Student: What surface of the target does this binder cover?

Tutor: The target is a GIY-YIG domain-containing protein from a Limisphaerales bacterium. The binder, a two-helix miniprotein, covers the start of a helix and nearby loops, where exposed aromatic rings lie beside acidic side chains. All structures and binding effects here are computed, not measured.

Student: The target sequence is: MQNQFLFVARVFICGKLCVGCERNQKEGGMILYPIYRLVKDEIERVVEPRSGVYALIDPEGKVVYVGRSDTNLREELLKHLPEVEADPLIRKGAPQFFYFEHPSFVTEGYERQCILYHQFRPACNVEHPAKPFPYLKCPICLE

The starting binder, our first parent, is: SIEAFRARLRQKIRQFRELREMLREARRRARRQRDGDSEEARRLRAELRQYAFYLRLFARELREGLRRFRALLRAQ

Co-folded model of the target and the binder:
Amino acid sequence: MQNQFLFVARVFICGKLCVGCERNQKEGGMILYPIYRLVKDEIERVVEPRSGVYALIDPEGKVVYVGRSDTNLREELLKHLPEVEADPLIRKGAPQFFYFEHPSFVTEGYERQCILYHQFRPACNVEHPAKPFPYLKCPICLE
Amino acid sequence: SIEAFRARLRQKIRQFRELREMLREARRRARRQRDGDSEEARRLRAELRQYAFYLRLFARELREGLRRFRALLRAQ
């Protein structure tokens, strides 16, 4: 997709800036909204330099990775820009968009990451989200 | 609402206190484990450092939440 107008029109199908993720909606999953282009200017415009949770999304609307930063989500997302991405699995997933949240508490960040991980089962996540506290349980798998 | 915000803060304070107690318990267990060079002992020490870091972070977040709650009350 090299045409910005065609891309924007596709993303605004229902009058909202949302990803075409009909497979996830069909399976009863949560709609990720809003999403943003995975580019430096967008990240710096909308993402605060504090803790947060995110999803990386490919051009077809598939969530390919779910992550968390306990300190600086802006810096975390900047490391996922295609031109600097170090993880070969994520490079192969070719994410072009992202979704993010800024939960107020680290335990909520973990819980949100777990919920997104289990909902989308992203191909680039080879392990379950890492716990901030050893005894904190994932709200989905209860482990 | 102010009631919903208060209830959420109370829940997080309870969660923090529980996690803090679990750190205290883990430290007691670590003191009973006196094989300082074992792989298990090194793993435990790393877990305790990580746990303490996240408790300090959570405590900072709670202080911020309380400050915001007090500001909401003053705005009423």

Does changing the binder's Glu18 to Gln and Tyr54 to Glu strengthen binding?

Tutor: No, predicted binding gets far weaker, with no reliable placement on the target. Glu18 has no steady contact, but Tyr54, in the second helix, hydrogen-bonds to target Asp70 and rests against Val106, Pro132 and Phe133. Glutamate removes the ring and brings negative charge near Asp70, making it the likelier cause.

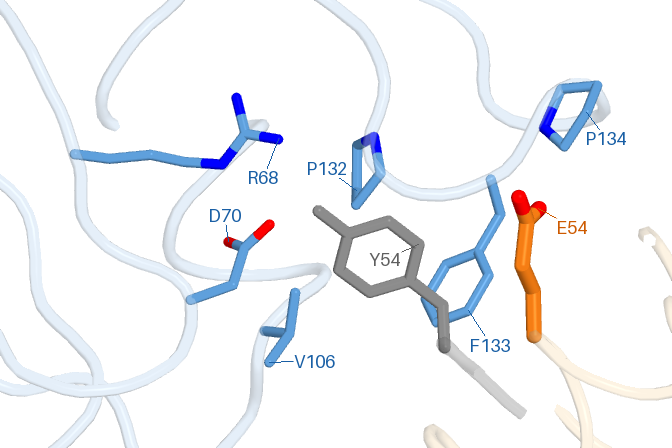
Tyr54 to Glu near target Asp70, Val106, Pro132 and Phe133, with the old side chain gray, the new one orange and target residues blue. In every panel, a dashed line is a polar contact in that particular model; the text follows the consensus of the predictions, so the two can differ.

Student: Would Gln11 to Arg, Leu19 to Gly and Leu44 to Ile tighten or loosen the grip?

Tutor: Tighten it, by prediction, so this becomes the parent. Positions 11 and 44 make no steady contact before or after. In the first helix, Leu19 lies against target Phe133, whereas glycine only grazes Phe133 and Tyr135. Binder Lys12 and Gln15 gain polar bonds to target Glu111, and Leu9 reaches target Phe105, though Tyr54 loses its hydrogen bond. Removing bulk may let the helix settle differently, but no substitution is isolated.

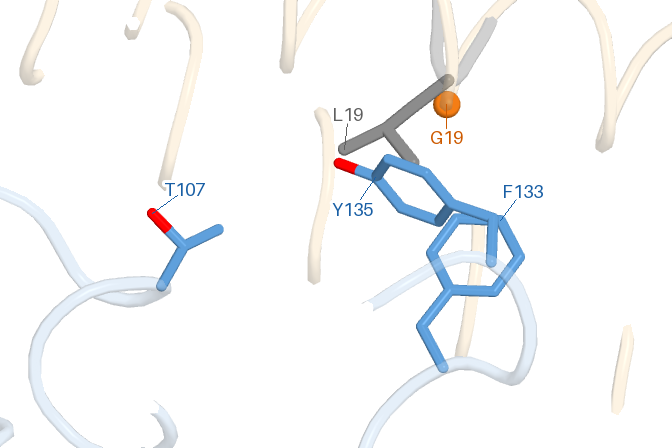
Leu19 to Gly near target Thr107, Phe133 and Tyr135.

Student: Is complex formation favoured or disfavoured by Arg8 to Gln, Glu18 to Arg and Leu55 to Tyr?

Tutor: Strongly disfavoured in the prediction, which finds no convincing complex. Arg8 contacts target Phe105 and forms a salt bridge with Glu108, which neutral glutamine cannot keep. Glu18 now touches target Tyr135, and Leu55 touches Phe133, so larger residues might crowd either spot.

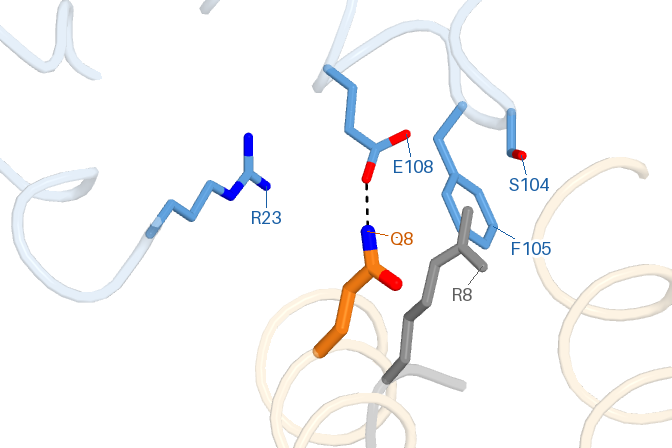
Arg8 to Gln near target Ser104, Phe105 and Glu108.

Student: Do Tyr51 to Phe, Tyr54 to Arg and Glu61 to Val damage the interface?

Tutor: Yes, predicted binding suffers badly, and the placement becomes uncertain. Tyr51 lies against target Phe133 and Pro134, contacts phenylalanine could plausibly keep. Arginine, though, may fit poorly in Tyr54's largely nonpolar niche, and valine cannot reproduce Glu61's hydrogen bond to the backbone of target Val106.

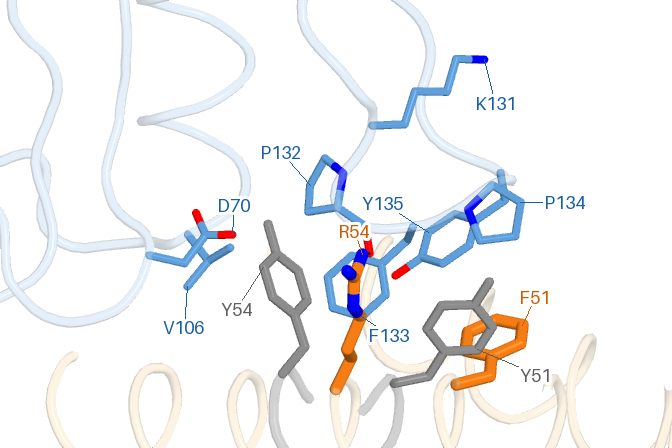
Tyr54 to Arg and Tyr51 to Phe near target Asp70, Val106, Phe133 and Pro134.

Student: How would you describe the impact of Arg8 to Asn, Gln15 to Thr and Leu57 to Gly?

Tutor: Very negative, most likely; no dependable binding mode emerges. Gln15 hydrogen-bonds to target Thr107 and Glu111, and threonine is probably too short to span them. Asparagine forfeits Arg8's charge. Leu57 only brushes target Asp70, but glycine could destabilize the second helix.

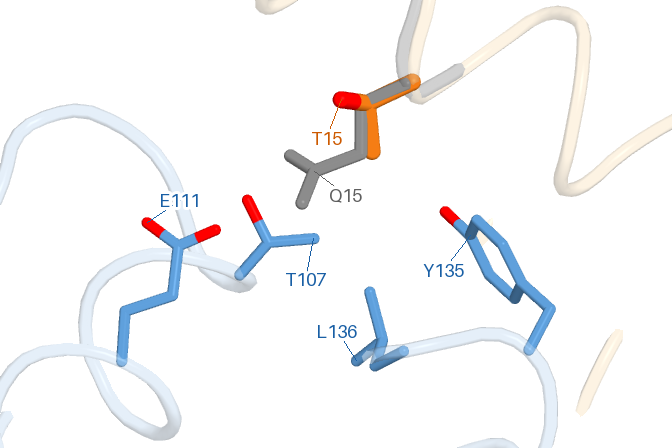
Gln15 to Thr, overlaid on the parent's pose, near target Thr107, Glu111 and Tyr135.

Student: Do Leu9 to Glu, Lys12 to Arg and Glu18 to Gln weaken or strengthen the grip?

Tutor: They weaken it greatly in the model, leaving no trustworthy arrangement. Leu9 and Lys12 both lean on target Phe105, and Lys12 pairs with Glu111. Arginine keeps that charge, and glutamine keeps Glu18's size. I suspect Glu9, which puts a carboxylate against a hydrophobic ring.

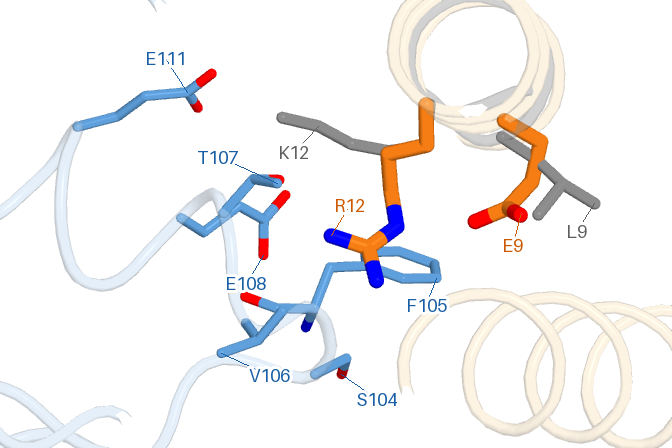
Lys12 to Arg and Leu9 to Glu, overlaid on the parent's pose, near target Phe105, Glu108 and Glu111.

Student: Do Glu18 to Arg, Met22 to Phe and Leu57 to Phe strengthen binding?

Tutor: No, computed binding gets much weaker, without a settled position. Flexible Met22 fits against target Phe133, Pro134 and Tyr135, with Glu18 also on Tyr135. A rigid ring may not fit there, though all the replacements add bulk and any could be responsible.

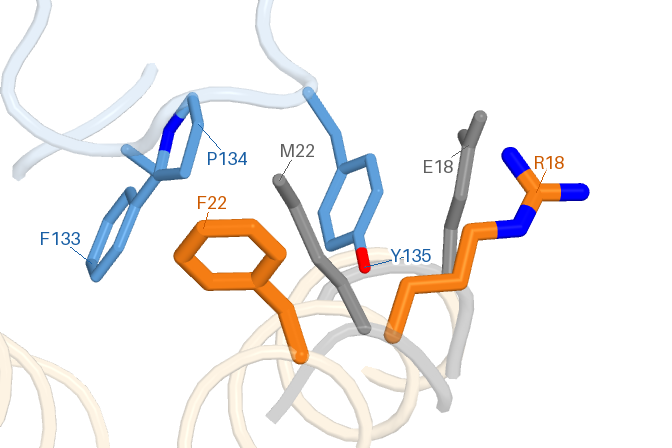
Met22 to Phe and Glu18 to Arg near target Phe133, Pro134 and Tyr135.

Student: On the present parent, would Glu18 to Gln and Tyr54 to Glu tighten or loosen the grip?

Tutor: Loosen it sharply, with the predicted complex again unresolved. Tyr54 has no hydrogen bond to target Asp70 in this parent, but its contacts extend to Thr107 and Leu136. That suggests the ring's packing matters even without the bond.

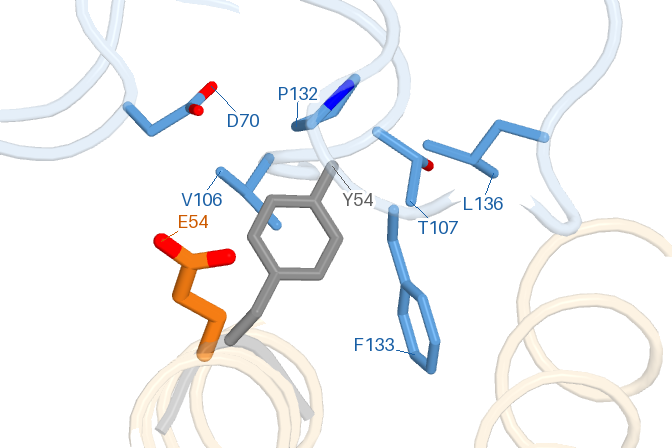
Tyr54 to Glu, overlaid on the parent's pose, near target Asp70, Val106, Phe133 and Leu136.

Student: Is complex formation favoured or disfavoured by Leu9 to Glu, Tyr51 to Val and Tyr54 to Ile?

Tutor: Heavily disfavoured; the prediction cannot place the binder with confidence. Both tyrosines meet target Phe133. Valine and isoleucine are hydrophobic, but probably cover too little of that loop and suit a helix less well. Charge beside target Phe105 may add to the loss.

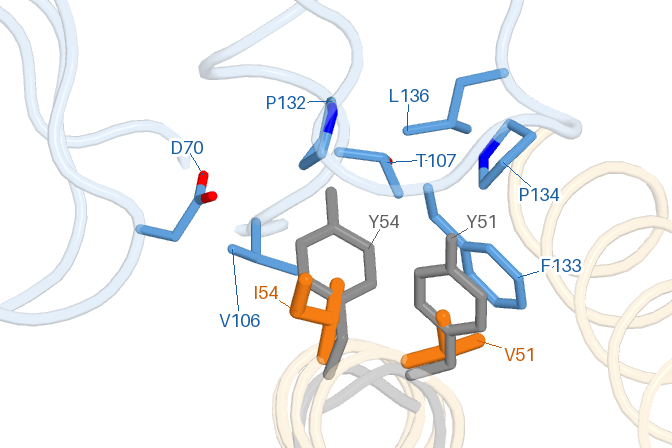
Tyr54 to Ile and Tyr51 to Val, overlaid on the parent's pose, near target Pro132, Phe133 and Pro134.

Student: Do Tyr54 to Glu and Leu62 to Ile damage the interface?

Tutor: Yes, binding likely suffers severely, and no credible complex appears. Leu62 touches target Phe105, and isoleucine's different branching could disturb that. But Glu54 now accompanies a collapse even with Glu18 intact, which points further toward the missing tyrosine.

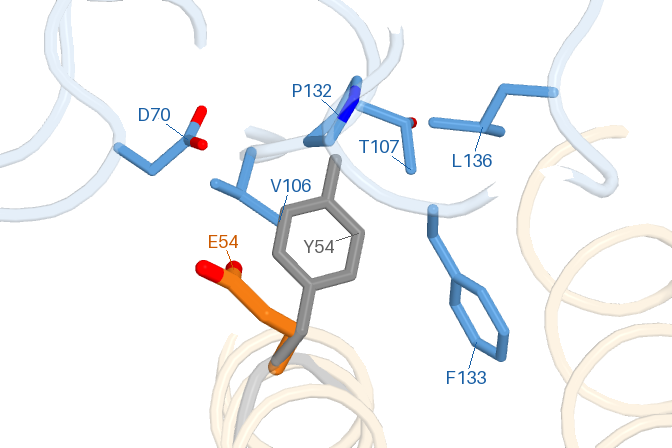
Tyr54 to Glu, overlaid on the parent's pose, near target Asp70, Val106 and Phe133.

Student: What is the impact of Gln15 to Lys and Glu18 to Leu?

Tutor: Strongly negative, most likely, with the docking left in doubt. Lysine might seem suited to target Glu111, but Gln15's amide both donates and accepts hydrogen bonds, while lysine's side chain only donates. Leucine also removes a polar group beside target Tyr135, so the cause stays open.

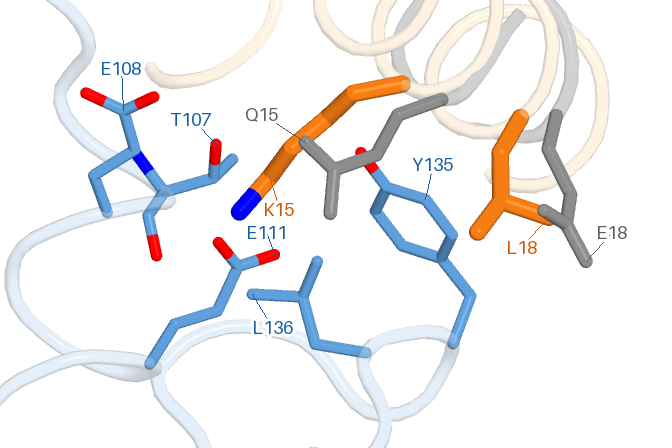
Gln15 to Lys and Glu18 to Leu, overlaid on the parent's pose, near target Thr107, Glu111 and Tyr135.

Student: Do Phe58 to Val and Leu62 to Ile weaken or strengthen the grip?

Tutor: They weaken the predicted grip drastically, and no clear fit survives. Phe58 spans target Phe105, Val106 and Thr107, while Leu62 also meets Phe105. Valine may leave a gap, and both replacements branch close to the backbone, which helices tend to dislike.

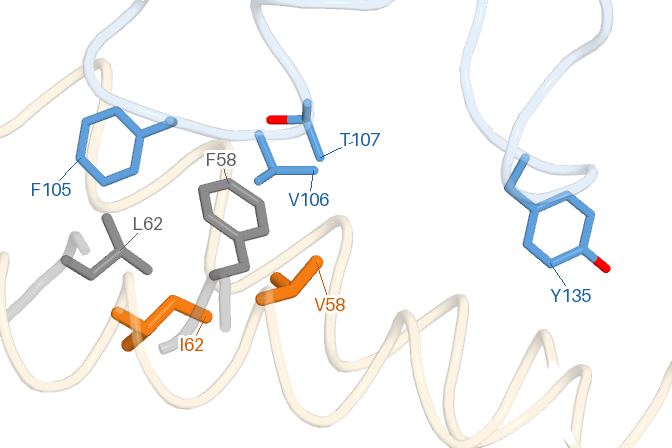
Phe58 to Val and Leu62 to Ile near target Phe105, Val106 and Thr107.

Student: Do Ile2 to Ala, Glu18 to Met and Phe58 to Leu strengthen binding?

Tutor: No, modelled binding gets far weaker, though the binder still docks. Position 2 stays off the target, and Met18 keeps the contact with target Tyr135. Leu58 retains target Phe105 and Thr107 but loses Val106. Binder Gln15 loses its hold on Tyr135, and Tyr54 leaves target Leu136. These modest losses don't fully explain so large a drop.

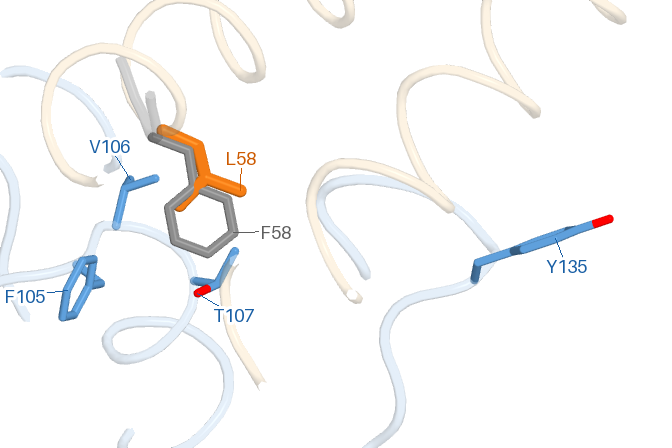
Phe58 to Leu near target Phe105, Val106 and Thr107.

Student: Would Phe16 to Trp, Phe53 to Ser and Glu61 to Tyr tighten or loosen the grip?

Tutor: Loosen it greatly, as predicted, with no orientation well supported. Phe16 skims target Tyr135, and tryptophan adds bulk there. Serine gives up Phe53's ring against target Thr71. Tyrosine probably cannot preserve Glu61's bond to the target's Val106 backbone. Each could contribute.

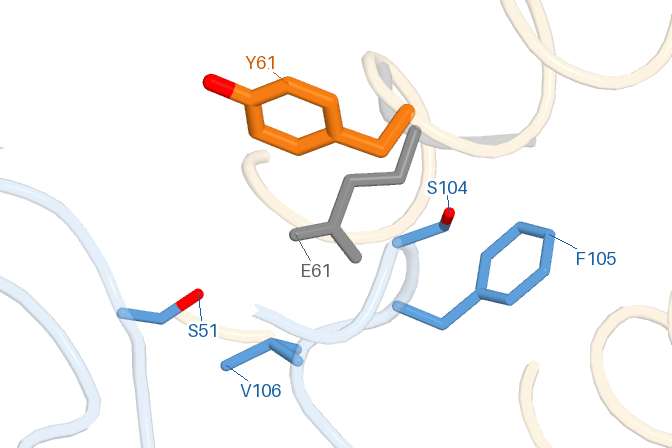
Glu61 to Tyr, overlaid on the parent's pose, near target Ser104, Phe105 and Val106.

Student: Is complex formation favoured or disfavoured by Lys12 to Ala, Glu18 to Gln and Phe58 to Leu?

Tutor: Favoured in the prediction, and this design becomes the parent. Ala12 still touches target Phe105, while binder Arg11 takes over the salt bridge to Glu111. Gln18 stays on target Tyr135, and Leu58 meets Phe105, Val106 and Phe133. Binder Arg8 trades its Phe105 contact for a hydrogen bond to Ser104, and Gly19's backbone bonds to Tyr135.

Smaller side chains may let both helices reseat together. Gln18 and Leu58 each appear in much poorer designs too, so their effects seem to depend on the accompanying substitutions.

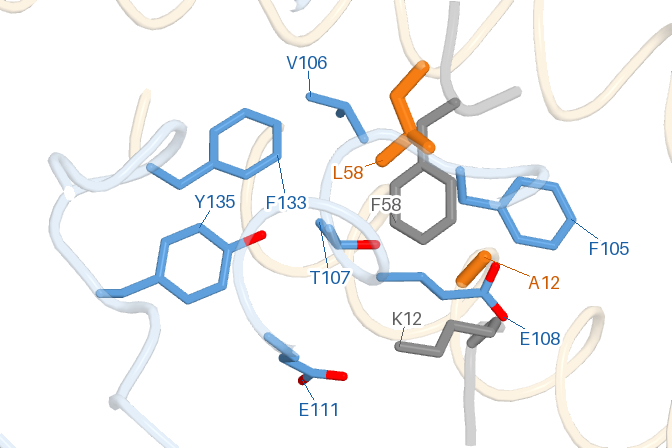
Phe58 to Leu and Lys12 to Ala near target Phe105, Val106, Glu111 and Phe133.

Student: Do Leu48 to Ile and Arg74 to Ala damage the interface?

Tutor: No, they likely benefit binding, and both carry forward. Neither second-helix position touches the target steadily, before or after. Binder Tyr51 gains a hydrogen bond to the backbone of target Tyr135, while Gly19 loses its bond and Gln15 leaves target Leu136. Any effect seems indirect, and the contacts don't really explain it.

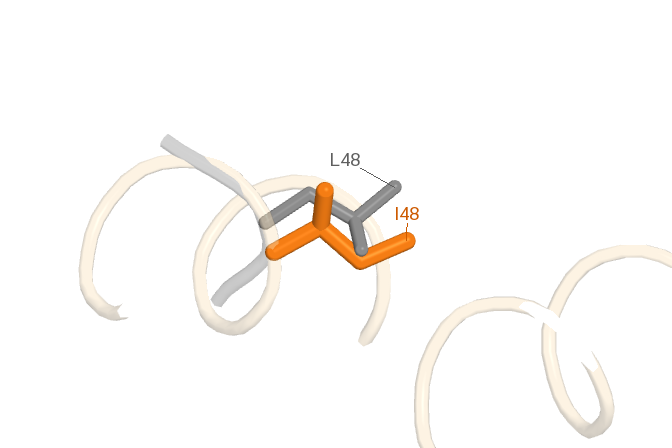
Leu48 to Ile, with no target residue close enough to draw.

Student: How would you describe the impact of Phe5 to Lys, Gln15 to Glu and Leu58 to Phe?

Tutor: Negative, most likely, so the parent stays. Lys5 loses Phe5's light touch on target Ser104 and Phe105. Glu15 keeps the bond to target Thr107 but loses Glu111, plausibly because like charges repel. Binder Arg8 and Tyr51 also lose hydrogen bonds. Phe58 touches more of the target than leucine does, so broader contact at one position need not improve the whole design.

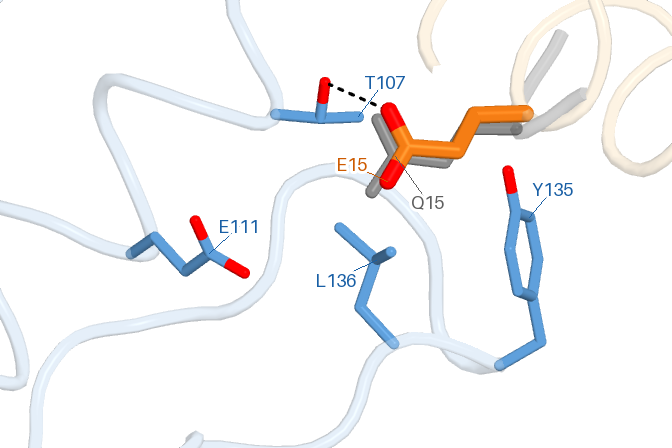
Gln15 to Glu near target Thr107, Glu111 and Tyr135.

Student: Which design is best overall?

Tutor: The one combining Gln11 to Arg, Lys12 to Ala, Glu18 to Gln, Leu19 to Gly, Leu44 to Ile, Leu48 to Ile, Phe58 to Leu and Arg74 to Ala. It has a confidently modelled interface and is predicted to bind far better than the start.

Its sequence is: SIEAFRARLRRAIRQFRQGREMLREARRRARRQRDGDSEEARRIRAEIRQYAFYLRLLARELREGLRRFRALLAAQ

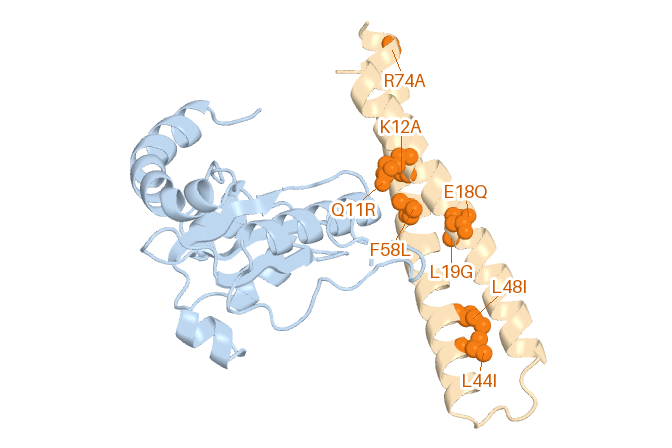
The final complex, with the target pale blue, the binder pale orange and side chains that differ from the start as orange spheres.

Student: So what does this target want from a binder?

Tutor: The predictions favor nonpolar cover for target Phe105 and Phe133, supplied by binder leucines 9, 55, 58 and 62, with small residues at 12 and 19. They favor tyrosines at binder positions 51 and 54 against the Pro132–Tyr135 loop, and Gln18 and Met22 beside target Tyr135.

Around that core, they favor binder Arg8 and Arg11 facing target Glu108 and Glu111, Gln15 bridging Thr107 and Glu111, and Glu61 bonding to the Val106 backbone.

Because substitutions come in groups, the warnings are inferences. The predictions argue against acids at binder positions 9, 15 and 54, losing Arg8's charge, replacing Tyr54, Gln15 or Glu61, extra bulk near target Tyr135, and valine or isoleucine in place of the second helix's contact residues.